The target is the integral membrane protein CcmA from Dethiobacter alkaliphilus, possibly just one domain of it.

Target sequence: MKRKKVIKEDKILTVIGKETMIAGTLKGNSPVRIDGGVEGEVHIDSDIIIGEGAVIQANVKGHNIQVAGRVVGNIEASGKLEMLTTGVVEGDVSVHTLHVADGAMLTGNCSMQRAPERKEVQKKANT

Starting nanobody, numbered sequentially along the chain: QVQLQESGGGLVQAGGSLRLSCAASGNIDKPLTIGWYRQAPGKEREFVAAIFGIGITKYADSVKGRFTISRDNAKNTVYLQMNSLKPEDTAVYYCASIKNGYWGQGTQVTVSS

Backbone model:
Amino acid sequence: MKRKKVIKEDKILTVIGKETMIAGTLKGNSPVRIDGGVEGEVHIDSDIIIGEGAVIQANVKGHNIQVAGRVVGNIEASGKLEMLTTGVVEGDVSVHTLHVADGAMLTGNCSMQRAPERKEVQKKANT
Amino acid sequence: QVQLQESGGGLVQAGGSLRLSCAASGNIDKPLTIGWYRQAPGKEREFVAAIFGIGITKYADSVKGRFTISRDNAKNTVYLQMNSLKPEDTAVYYCASIKNGYWGQGTQVTVSS
Repeated sequence: MKRKKVIKEDKILTVIGKETMIAGTLKGNSPVRIDGGVEGEVHIDSDIIIGEGAVIQANVKGHNIQVAGRVVGNIEASGKLEMLTTGVVEGDVSVHTLHVADGAMLTGNCSMQRAPERKEVQKKANT
Repeated sequence: QVQLQESGGGLVQAGGSLRLSCAASGNIDKPLTIGWYRQAPGKEREFVAAIFGIGITKYADSVKGRFTISRDNAKNTVYLQMNSLKPEDTAVYYCASIKNGYWGQGTQVTVSS
């Protein structure tokens, strides 16, 4: 695992395997890899890897998020959203950095935000 | 309380097709989120396919392109169309309500060489 990956797989503490289907909310503070199915919400205050074959019907919130599977829902990444060749996202994305590999499919609005060294700039501006 | 009943299993030659049904009754959260699983003798139960609330689907790699999961909400029924069947598809097939954790009793599928 080297220089081209934002997310290091050897730091993954939780794996949702291909055989696992979840209906509910997945919350946590440690890096997660999801290869199974999720219907509901995903809110990880850390990095998220969504593996090839994963199918997620949920809003997904995390720091760096890599997508090789399918997500139907909105994505909020406080860092980078990286969509690999097989990645499919249907929904709105709000990210600091967006990388979309050749072959990936993104359908929806993209909002790109400045680096997170500033607090809630956009939220305060809309008051 | 959700009750699930599988049907449509049977004996078929390799290359043939079967359509399984999973009929749901009772206190049902719609739209149905249903997974199909299978268990061959001496093996662990394995995931086959699922259909989510909005109708998107997930398939195990071993069945992609051959199996199709679909749903008829009016009938509270989920179907698994199994084409190009192989002897290794021989198993008892179960449907499961993902939201509630209930399983059907299973239906036998046997694929002869």

All structures and effects here come from computational evaluation of the interface, not from experiments.

What happens when the binder takes T33->G, F52->M, G53->K and T57->H together? T33, in CDR1, hydrogen-bonds to target E39. In CDR2, F52 lies across target M21, G37, V38, E39, V55 and Q57, the backbone of G53 bonds to E39 and Q57, and T57 grazes V55. The variant scores far below the starting design, which remains the parent, the best design so far. No reliable binding mode emerges, and no single swap can be blamed.

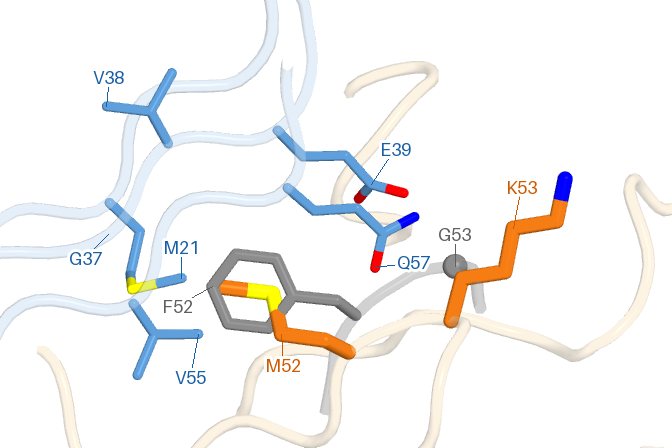
F52->M and G53->K near target M21, E39, V55 and Q57, with old side chains gray, new ones orange and target residues blue. Dashes in these pictures mark polar contacts in a single prediction; the text goes by what most predictions agree on, which may be fewer bonds.

How does the binder fare with T33->I, I54->F, I56->V and K58->D? Besides T33's bond to target E39, this involves three CDR2 residues: I54 touches target Q57 and V72, I56 touches V55, Q57, R70 and V72, and K58 lies along G36, G37 and V55 while bonding to the target's G53 backbone. The set is expected to reduce affinity sharply, and its placement is uncertain. One possible cause is that aspartate is too short to stand in for lysine.

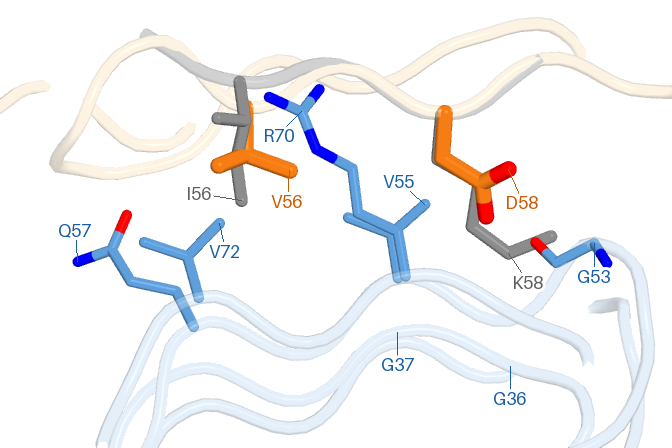
K58->D and I56->V, laid onto the parent's pose, near target G36, G53, V55 and V72.

What does F52->K do alone? The binder's phenylalanine covers the patch between target M21 and V55. Lysine scores far below it and yields no dependable complex. A flexible, charged chain is probably a poor substitute for a flat ring on this partly greasy surface, even with target E39 nearby.

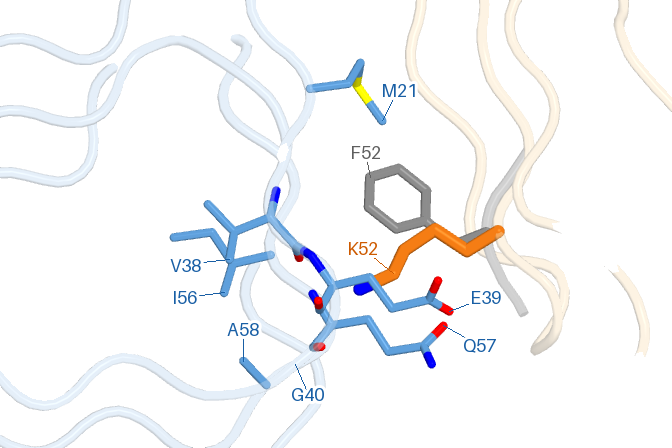
F52->K, laid onto the parent's pose, near target M21, V38, E39 and Q57.

And A50->L? This CDR2 alanine rests against target M21. The swap is expected to reduce affinity greatly, with no convincing fit to inspect. Binder F47 and F52 also press on that methionine, so leucine may lack room.

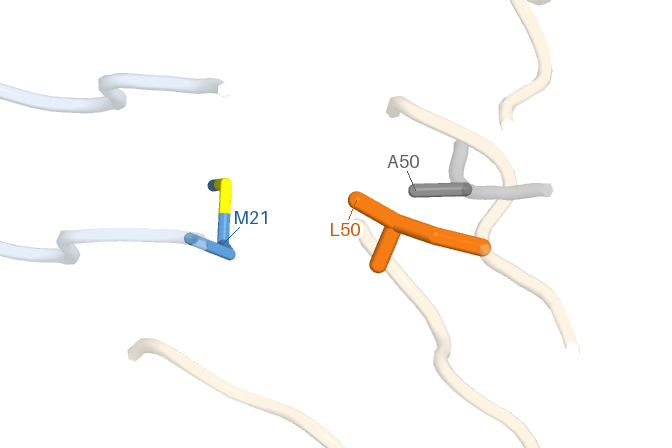
A50->L beside target M21.

What about G53->R in the binder? Glycine reaches target E39 and Q57 through its backbone alone. The variant scores below the parent. Arginine forms a salt bridge with E39, but both backbone bonds disappear, as does the one from framework F47 to target E19. The long side chain seems to disturb more than its charge repays.

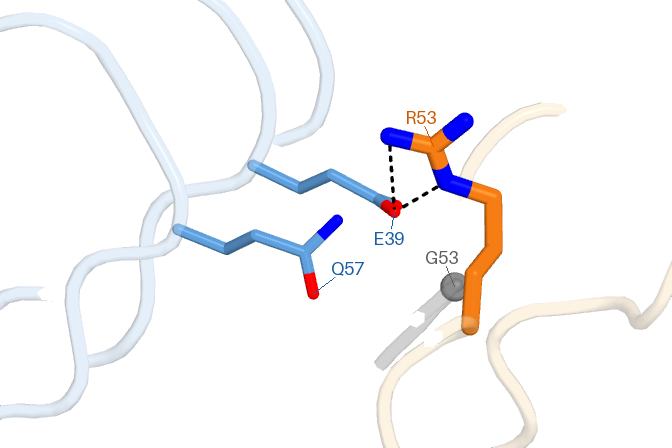
G53->R beside target E39 and Q57.

How do T33->S, F52->L, I54->V and I56->R play out? Binder T33 and F52 meet target E39, F52 also covers M21, and both isoleucines touch Q57 and V72. This combination scores far below the parent and cannot be positioned with confidence. Losing the ring and reaching with a positive charge toward target R70 are both plausible costs.

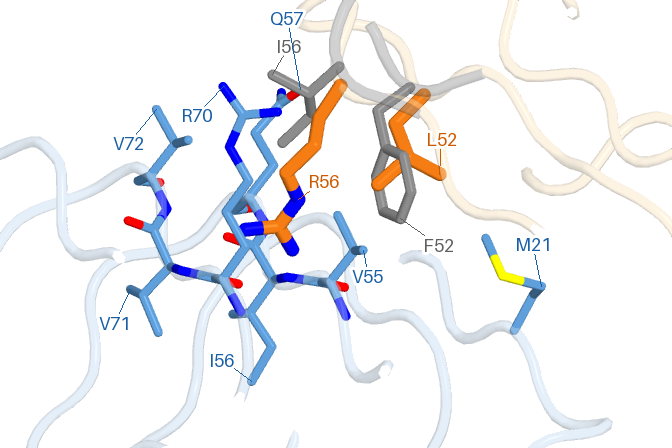
F52->L and I56->R, laid onto the parent's pose, near target M21, V55, R70 and V72.

What follows from T33->Y? The binder's threonine contacts only target E39. Tyrosine is expected to enhance affinity, and this design becomes the parent. The ring lies against target I22, A23 and E39, and the residue hydrogen-bonds to I22's backbone. Tyrosine's reach and polar tip probably suit this exposed strand. Nearby, binder K58 picks up target M21 and the D35 backbone.

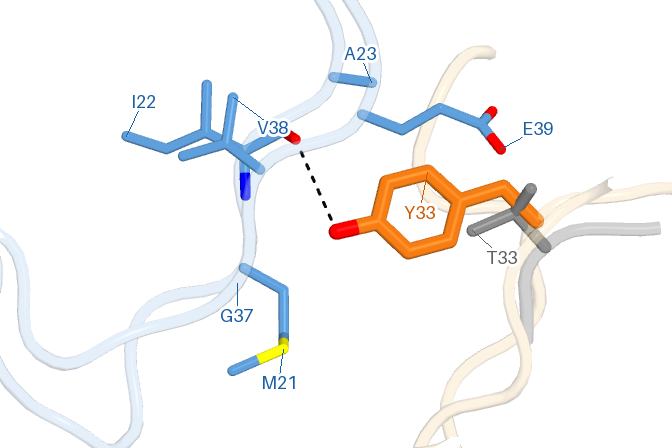
T33->Y near target I22, A23 and E39.

What if the binder carries Y33->F, I54->F, I56->P and I98->N? Y33 bonds to target I22, I54 and I56 share V72, and I98 in CDR3 touches M21. The result scores far below the parent, without a trustworthy arrangement. The missing hydroxyl, a proline-constrained loop or a polar group beside M21 could each contribute.

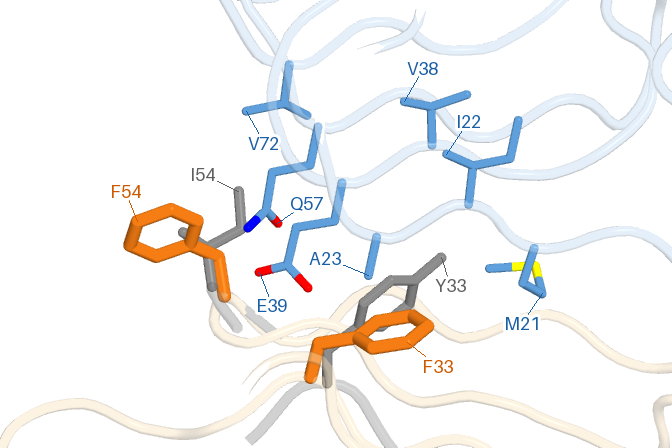
Y33->F and I54->F near target I22, E39, Q57 and V72.

Where do Y33->T, G53->S, I54->L and K58->L lead? Binder Y33 bonds to target I22, G53 to E39 and I54 to Q57, while K58 bonds to the backbones of target D35 and G53. Together the swaps are expected to reduce affinity. Serine adds bonds to E39 and Q57, but threonine gives up I22 and A23, L54 loses V72, and L58 keeps only V55. The losses at 33 and 58 may outweigh the gain.

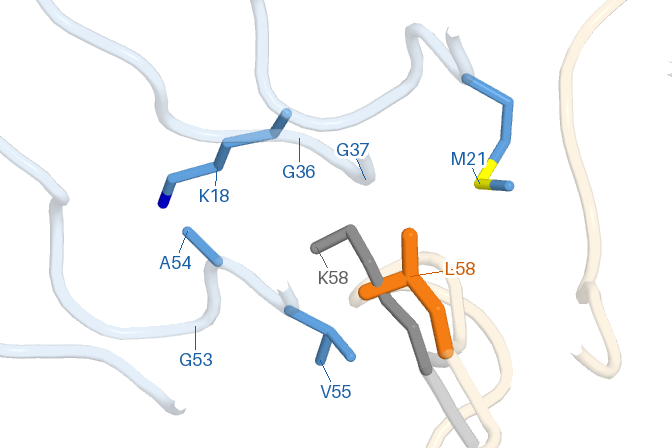
K58->L near target M21, G36, G53 and V55.

How does K58->R compare? The binder's lysine runs past target M21, G36 and V55 and bonds to the D35 and G53 backbones. Although it keeps the charge, arginine scores far below this parent. The complex is too uncertain for its contacts to say why.

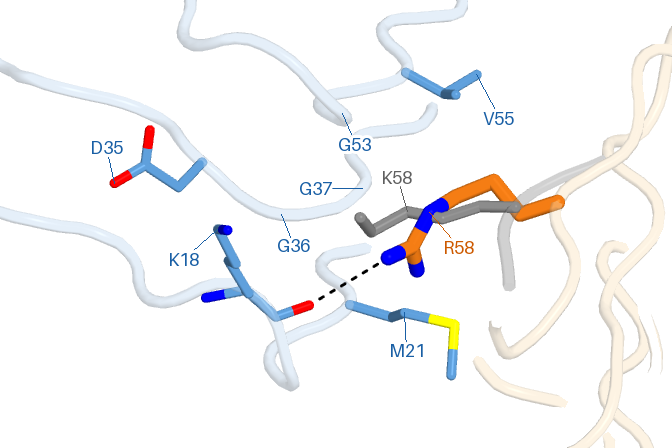
K58->R near target M21, D35, G36, G53 and V55.

What comes of F52->V, G53->Y, I56->F and T57->S in CDR2? F52 spans target G37 to E39 plus V55 and Q57, G53 bonds to E39, I56 touches V55, R70 and V72, and T57 skims V55. A large drop in affinity is expected, and no clear docking arrangement appears. Shrinking 52 while enlarging 53 may spoil the loop's fit.

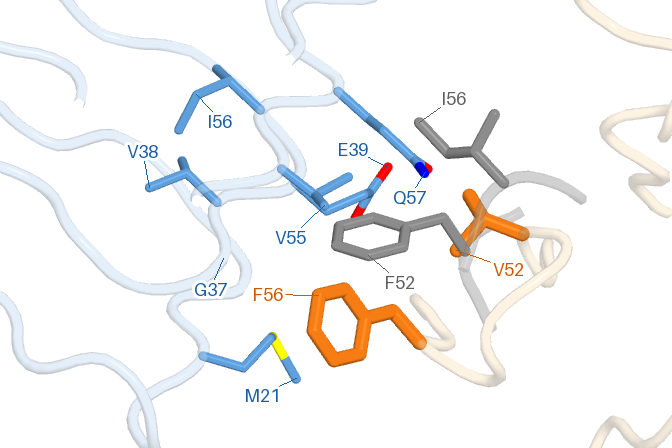
F52->V and I56->F near target G37, E39, V55 and Q57.

What does I54->L do by itself? The binder's isoleucine bonds through its backbone to target Q57 and leans on Q57 and V72. The variant scores level with the parent, which stays. Leucine keeps both Q57 interactions and loses V72, suggesting that this particular contact matters little.

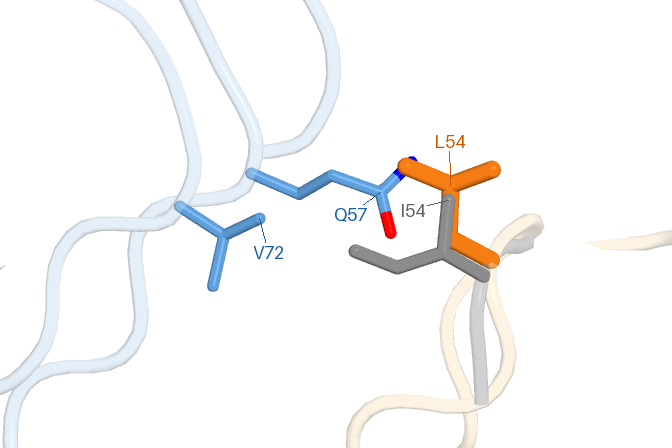
I54->L beside target Q57 and V72.

And G53->S by itself? In this parent, the binder's glycine has just a backbone bond to target E39. Serine scores above it and is carried forward. The backbone bond survives, and the hydroxyl adds another to E39. Binder A50 regains its starting contact with target M21, and binder E46 no longer sits close to the like-charged target E19. Serine appears small enough to add a bond without crowding the loop.

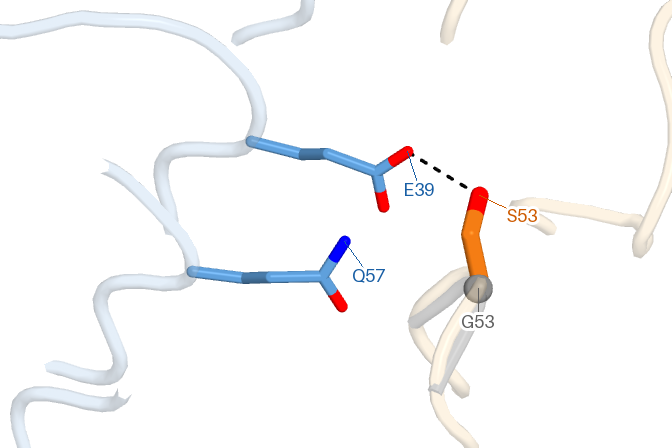
G53->S beside target E39 and Q57.

What do I54->L, T57->S, K58->R and K99->R do together? Binder I54 holds target Q57 and V72, T57 brushes V55, K58 touches M21, G36, V55 and the G53 backbone, and K99 in CDR3 rests on A23. The set is expected to enhance affinity and becomes the parent. R58 bonds to the backbones of target K18, D35 and G53, R99 forms a salt bridge with E39, and S53 now also reaches Q57. The arginines may account for the gain, but neither is isolated here. Since K58->R fared badly before, its value apparently depends on the surrounding residues.

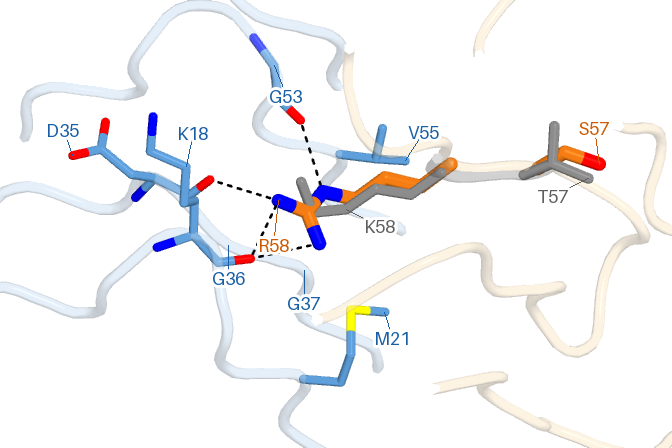
K58->R and T57->S near target K18, D35, G53 and V55.

What does going back with S53->G do? The binder's serine bonds to target E39 and Q57. This reversal scores far below the parent. Only the backbone bond to E39 remains, while binder Y33 loses its bond to target I22, and A50 and F52 lose M21. Serine probably helps seat the wider interface. Both poorly scoring designs with the lone new arginine or this reversal pair R58 with glycine at 53, hinting that R58 relies on the serine.

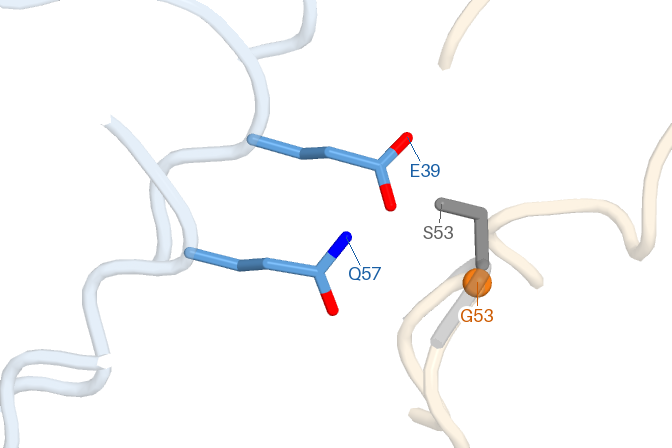
S53->G beside target E39 and Q57.

How about L54->K? The binder's leucine lies against target Q57 and bonds to it through the backbone. Lysine is expected to reduce affinity. It retains both interactions, so the contacts do not explain the decline.

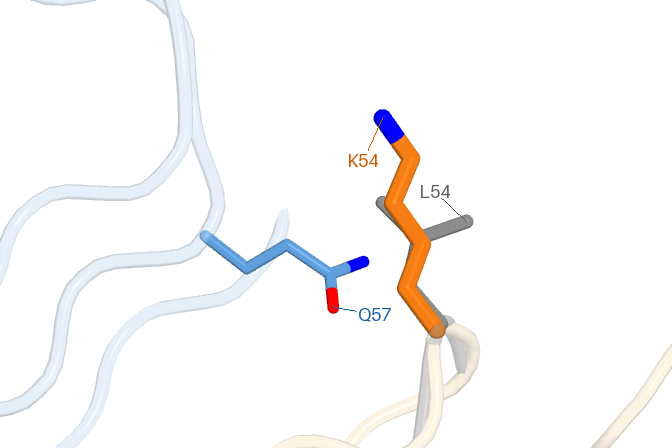
L54->K beside target Q57.

What is the effect of S53->H? The binder's serine offers its hydroxyl to target E39 and Q57. Histidine scores far below it. The ring rests on E39 and the backbone bond persists, but the side-chain bonds vanish. As with arginine, a larger residue seems ill suited to this spot.

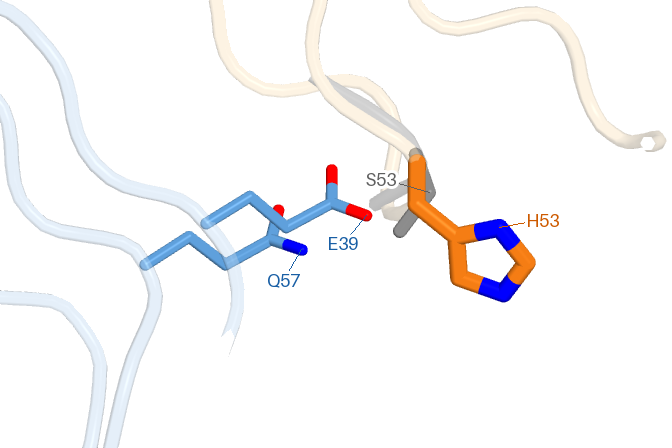
S53->H beside target E39 and Q57.

The best design overall carries T33->Y, G53->S, I54->L, T57->S, K58->R and K99->R. It scores far above the start, with a confidently predicted interface.

Final sequence: QVQLQESGGGLVQAGGSLRLSCAASGNIDKPLYIGWYRQAPGKEREFVAAIFSLGISRYADSVKGRFTISRDNAKNTVYLQMNSLKPEDTAVYYCASIRNGYWGQGTQVTVSS

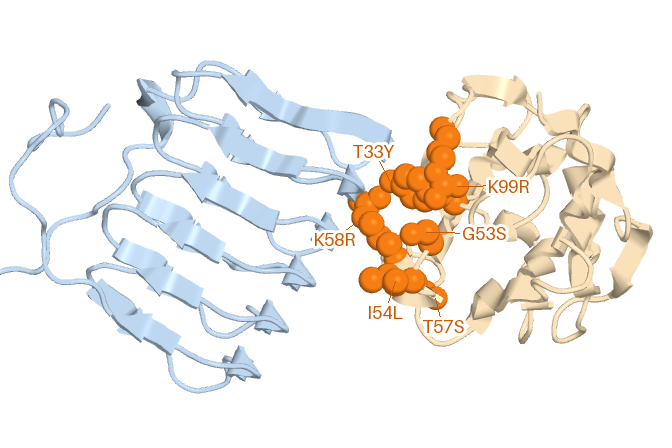
The final complex, with the target pale blue, the binder pale orange and side chains that differ from the start as orange spheres.

The predictions favor a binder that covers target M21 with nonpolar side chains and offers hydrogen bonds to E39, Q57 and exposed backbone. On the binder, that means an aromatic F52 and a small A50, flanked by F47 and I98. It also means tyrosine at 33 to reach target I22, and serine at 53 to link E39 and Q57. Position 54 does well with leucine or isoleucine, and I56 supplies the contact with target V72. Arginines at 58, for the target's backbone, and 99, for E39, are favored as a set with S53, L54 and S57.

The predictions argue against enlarging 50, putting lysine at 52 or 54, placing a bulky residue at 53, or pairing R58 with glycine at 53.